# Reshaping a nanobody interface against human JRKL

The target is a segment of human Jerky protein homolog-like (JRKL). Its binding site is mostly helical, with adjoining loops, and mixes exposed hydrophobic side chains with charged and polar ones.

Target sequence: LQPEQIYNADETGLFWKCLPSRISVIKGKCTVPGHKSIEERVTIMCCANATGLHKLKLCVVGKAKKPRSFKSTDTLNLPVSYFSQKGAWMDLSIFRQWFDKIFVPQVREYLRSKGLQEKAVLLLDNSPTHPNENVLRSDDGQIFAKYLPPNVASLIQPSDQGVIATMKRNYRAGLLQNNLEEGNDLKSFWKKLTLLDALYEIAMAWNLVKPVTISRAW

Starting nanobody (VHH): EVQLVESGGGLVQPGRSLTLSCAASGSIFSSYYMGWYRQAPGKQRELVAAISGGSTLYADSVKGRFTISRDNAKNSIYLQMNSLRPEDTALYYCARLEWGSYYFDYWGQGTQVTVSS

Residues are numbered sequentially along each chain, not by an antibody convention. Every structure here, and every gain, loss or neutral effect, is a computational estimate rather than a measurement.

## Design 1: Y102D

Y102D, in CDR3, ranks about the same as the starting nanobody, which remains the running best. Binder Tyr102 rests against target Thr194, whereas the shorter aspartate only grazes that area. The ring therefore seems to contribute little.

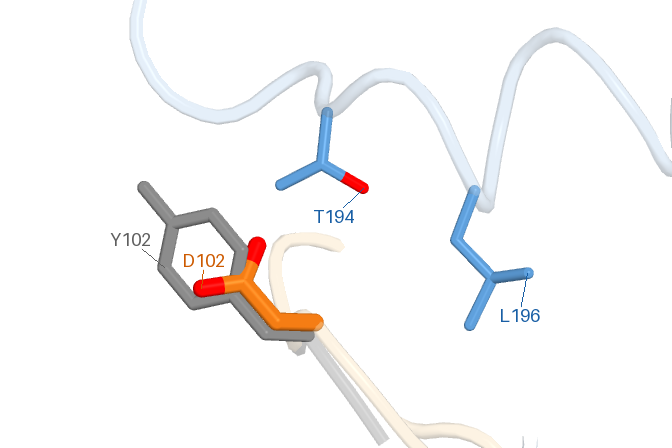
Y102D beside target Thr194 and Leu196, with the old side chain in gray, the new one in orange and target residues in blue. Here and below, any dashes link polar atoms that lie close in one sampled model; only those that persist from model to model count as bonds in the text.

## Design 2: Y102D/Y103T

Y102D/Y103T underperforms in silico and is dropped. Binder Asp102 forms a salt bridge with target Arg68. Next door, the Tyr103 ring that lay against target Arg68, Phe70 and Lys71 becomes a threonine, which touches the latter two and hydrogen-bonds to their backbone. Since Y102D alone is neutral, Y103T is the likely liability in this pairing, perhaps because the new polar contacts do not repay the lost aromatic surface.

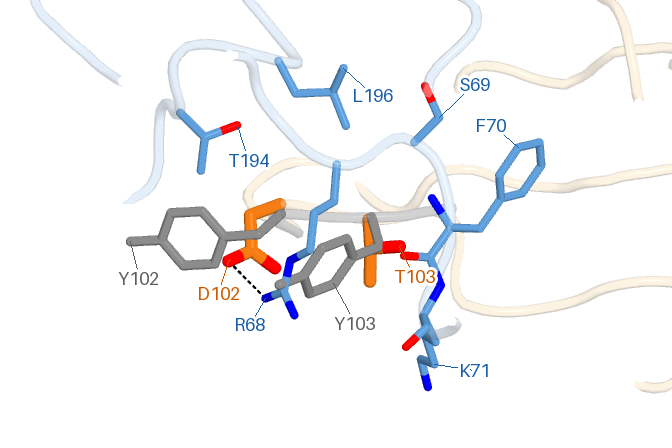
Y102D/Y103T with target Arg68 through Lys71, Thr194 and Leu196.

## Design 3: S27F/I28T/Y102D

With S27F/I28T/Y102D, predicted binding is slightly weaker, so the start is retained. CDR1 positions 27 and 28 make no lasting target contact before or after mutation, and Asp102 again only brushes the surface. Nearby binder Ser30 and Ser31, however, lose hydrogen bonds to target Glu181 and Glu182. The CDR1 pair may act indirectly by shifting its loop.

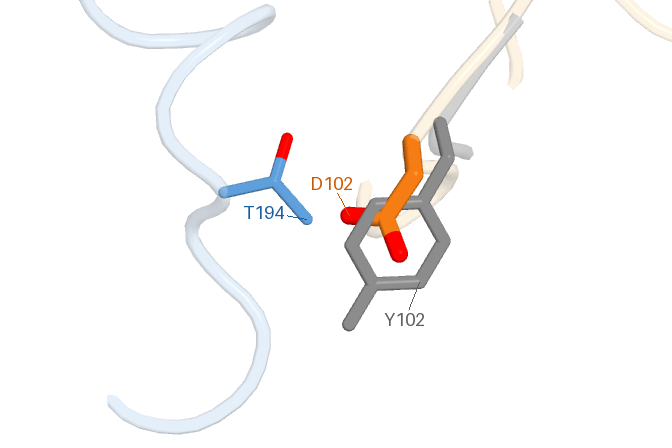
Y102D next to target Thr194.

## Design 4: S55Y/Y102T/Y103T

S55Y/Y102T/Y103T ranks slightly worse and is set aside. In CDR2, Ser55 touches only target Met204. Tyrosine also reaches target Gly174 and Leu208 and hydrogen-bonds to the target backbone at Asn170 and Gly174. Meanwhile, both CDR3 threonines nearly lose touch with the target. Losses in one loop may outweigh gains in the other, though this design cannot separate them.

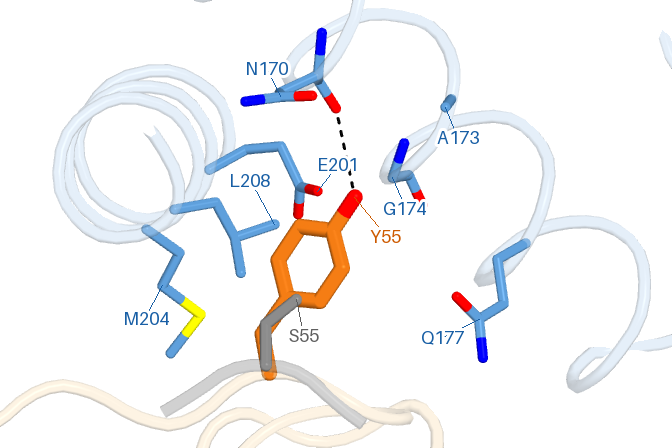
S55Y among target Asn170, Gly174, Met204 and Leu208.

## Design 5: S55R/Y103T

S55R/Y103T outperforms the start in silico and becomes the running best. Where serine met only target Met204, binder Arg55 lies along target Gly174, Met204 and Leu208, hydrogen-bonds to target Asn178 and forms a salt bridge with target Glu201. Arginine suits such a patch, offering a hydrocarbon stem to the nonpolar part and a positive tip to the acid.

Binder Thr103 keeps only the tyrosine's contact with target Arg68. The contacts suggest that arginine drives the gain, but S55R is not tested alone, so the result belongs to the pair.

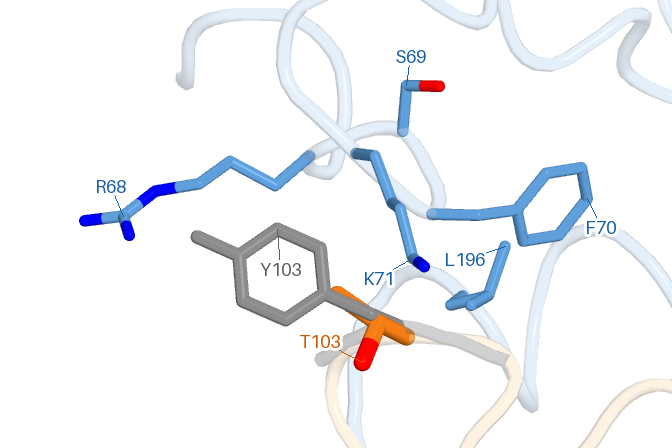
Y103T facing target Arg68 through Lys71 and Leu196.

## Design 6: F104Y

F104Y is predicted to be harmless but no help, and is not kept. In CDR3, Phe104 sits against target Leu76 and Tyr200. Tyrosine exchanges the former for target Thr73 and Asn77, and hydrogen-bonds to target Tyr200 and the Asn77 backbone. Elsewhere, binder Tyr33 and Trp99 lose contact with target Asn178. New hydrogen bonds replace bonds to water, which may explain why they bring no net gain.

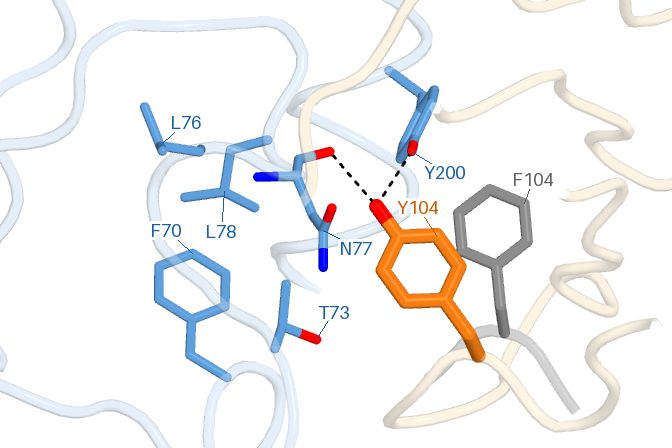
F104Y with target Thr73, Leu76, Asn77 and Tyr200.

## Design 7: Y102D

Y102D, now on the S55R/Y103T background, leaves predicted binding about level and the running best unchanged. The binder's aspartate gives up the tyrosine's contact with target Thr194, touching target Ser69 and pairing with target Lys71 instead. A salt bridge here appears to be worth no more than the contacts it replaces.

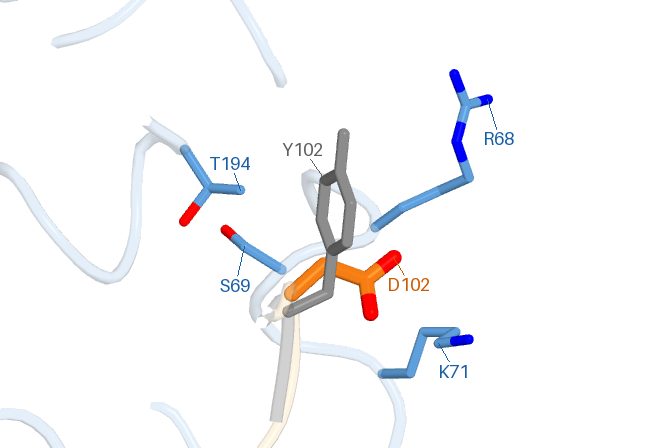
Y102D near target Arg68, Ser69, Lys71 and Thr194.

## Design 8: W99F

W99F is predicted to boost binding slightly and is carried forward. In CDR3, Trp99 nestles among target Asn178, Phe189, Lys192, Leu193 and Asp197. Phenylalanine keeps these neighbors, except that target Glu182 replaces Asn178. The smaller ring may fit this partly hydrophobic spot more comfortably.

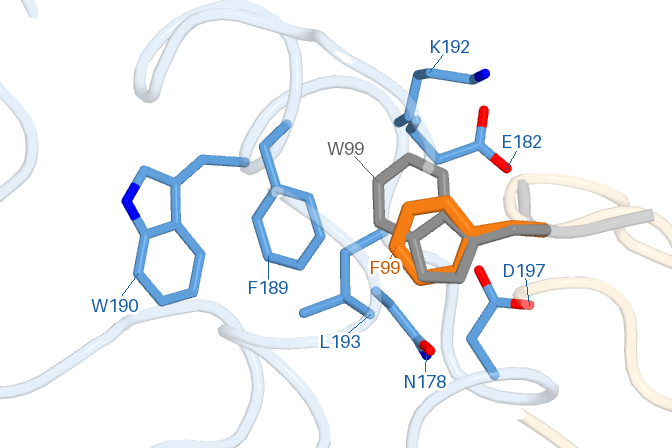
W99F surrounded by target Asn178, Glu182, Phe189, Lys192, Leu193 and Asp197.

## Design 9: S101R

S101R ranks level with the running best and is not adopted. Serine and arginine at this CDR3 position both hydrogen-bond to target Thr194 through their backbone. That probably explains the indifference, since the longer side chain finds no steady partner of its own.

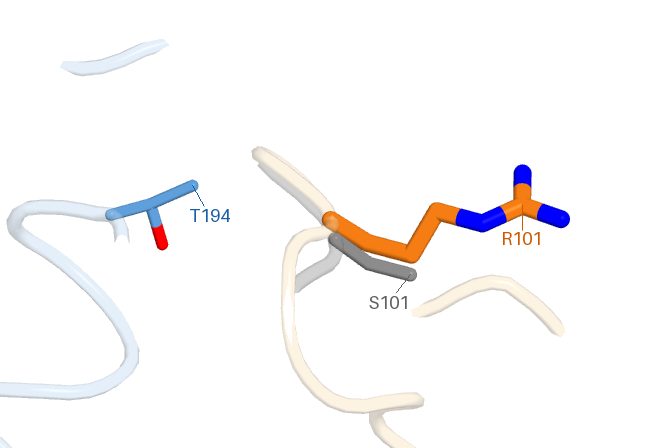
S101R beside target Thr194.

## Design 10: L57Y

L57Y makes little difference in silico, so the running best stands. In CDR2, Leu57 touches target Pro79, Ala203, Met204 and Asn207, while tyrosine retains only the first two. The binder's framework Leu47 gains contacts with target Leu76, Asn77 and Tyr200, which may compensate.

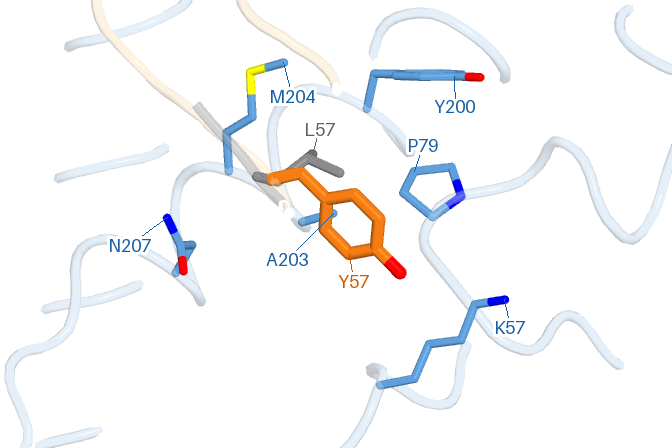
L57Y with target Pro79, Ala203, Met204 and Asn207.

## Design 11: Y32N/G53D

Y32N/G53D is predicted to be very harmful and is discarded. CDR1 position 32 only skims target Glu182 with either side chain. In CDR2, the backbone hydrogen bond from Gly53 to target Gln177 gives way to one from the aspartate side chain, and binder Arg55 loses its bond to target Asn178. Binder Leu47 and Ala50 also part from target Pro79 and Tyr200, although CDR1 gains contacts.

These shifts hardly explain so large a drop. An added acid near the target's glutamates, the loss of glycine's flexibility or the loss of structural support from binder Tyr32 could each contribute.

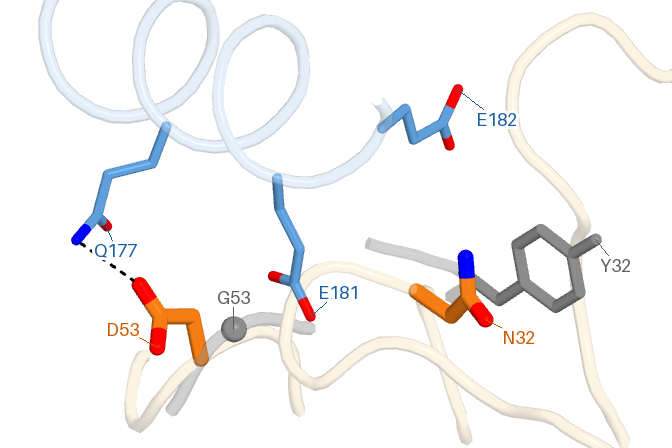
Y32N/G53D near target Gln177, Glu181 and Glu182.

## Design 12: L57Y/S101R/Y102D

L57Y/S101R/Y102D ranks slightly better and takes over as the running best. Binder Tyr57 again keeps only target Pro79 and Ala203, Arg101 preserves the backbone bond to target Thr194, and Asp102 makes just glancing contacts. The additions lie elsewhere: binder Arg55 hydrogen-bonds to target Gln177, and binder Thr56 to target Asn207. Each mutation was neutral when tried singly, so the small gain may reflect a joint adjustment in how the loops sit.

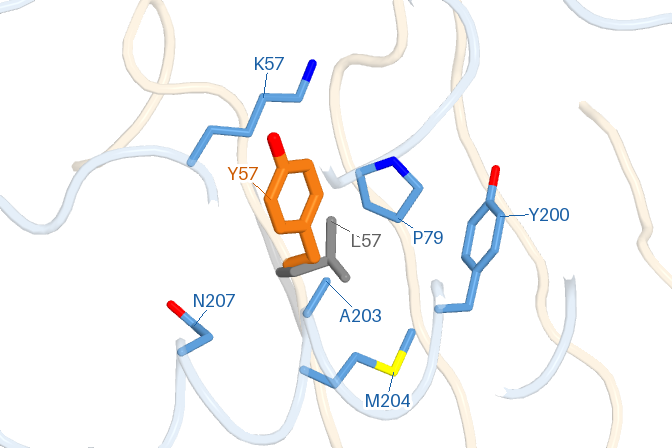
L57Y alongside target Pro79, Tyr200, Ala203 and Asn207.

## Design 13: T103P

T103P is predicted to diminish binding and is left out. Binder Thr103 by now scarcely reaches the target, whereas proline presses against target Ser69, Phe70 and Leu196. Across the interface, however, binder Ser30 and Ser31 lose their hydrogen bonds to target Glu181. Proline restricts the backbone, and may buy local packing at the expense of the overall fit.

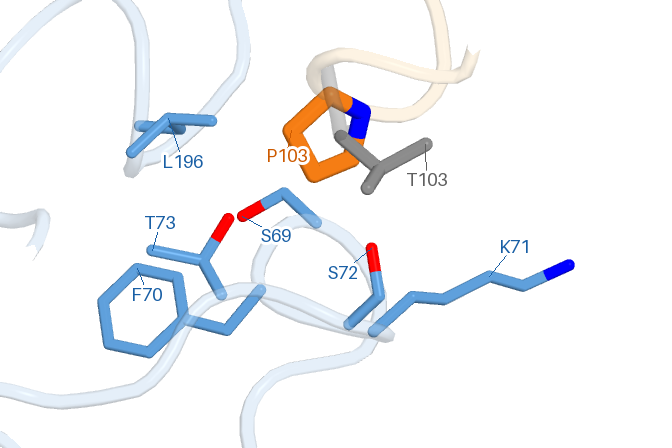
T103P with target Ser69 through Thr73 and Leu196.

## Design 14: F99H

After F99H, predicted binding is about the same, and phenylalanine stays. The binder's histidine still lies against target Phe189, Lys192 and Leu193. It loses target Glu182 but hydrogen-bonds to target Asp197 and the Phe189 backbone. A compact aromatic ring seems sufficient here, whether polar or not.

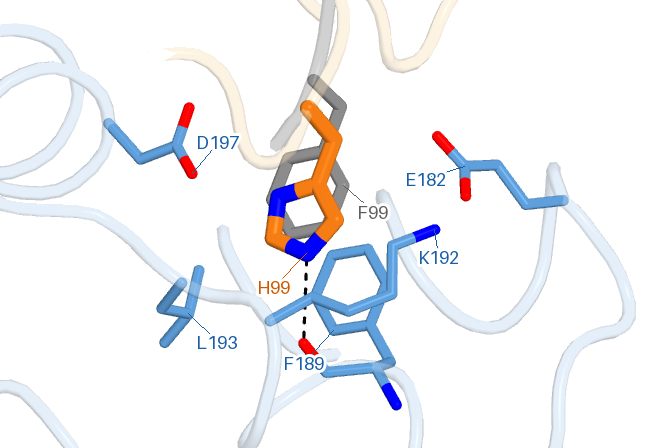
F99H among target Glu182, Phe189, Lys192, Leu193 and Asp197.

## The resulting nanobody

The overall best is design 12, which carries S55R/L57Y/W99F/S101R/Y102D/Y103T. It ranks far better than the start, and its interface is predicted with confidence.

Final sequence: EVQLVESGGGLVQPGRSLTLSCAASGSIFSSYYMGWYRQAPGKQRELVAAISGGRTYYADSVKGRFTISRDNAKNSIYLQMNSLRPEDTALYYCARLEFGRDTFDYWGQGTQVTVSS

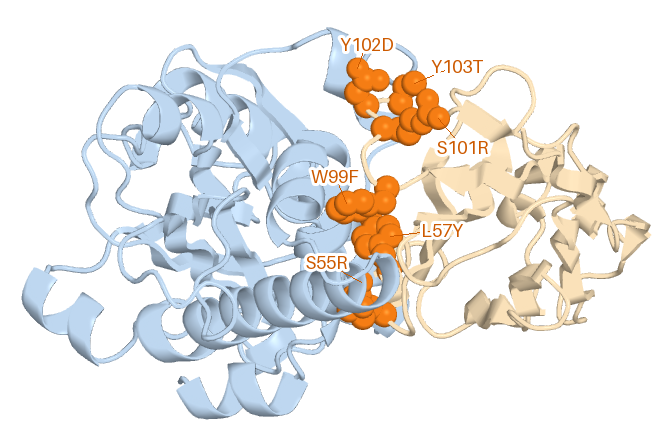
The whole final complex, with the target in pale blue, the binder in pale orange and side chains that differ from the start as orange spheres.

## What this target wants from a binder

The predictions favor covering the target's hydrophobic surface around Tyr200 and Met204 while satisfying the polar residues beside it. Binder Tyr33, Leu47, Leu97 and Phe104 supply aromatic and aliphatic cover. At binder position 55, the best designs carry arginine, introduced together with Thr103, whose length and charge let it span target Met204 and reach Glu201. At binder position 99, a compact ring such as phenylalanine or histidine suits the surface around target Phe189.

Hydrogen bonds complete the modelled interface, from binder Ser30 and Ser31 to target Glu181 and Glu182, and from the binder backbone at 53, 100 and 101. Binder positions 57, 101, 102 and 104 tolerate the single mutations tried, and Tyr57, Arg101 and Asp102 are slightly favored together.

The predictions argue most strongly against Y32N/G53D, plainly against proline at 103, and mildly against the combination containing S27F/I28T. Context matters too: Y102D/Y103T underperforms on the starting nanobody, yet both mutations appear in the best design.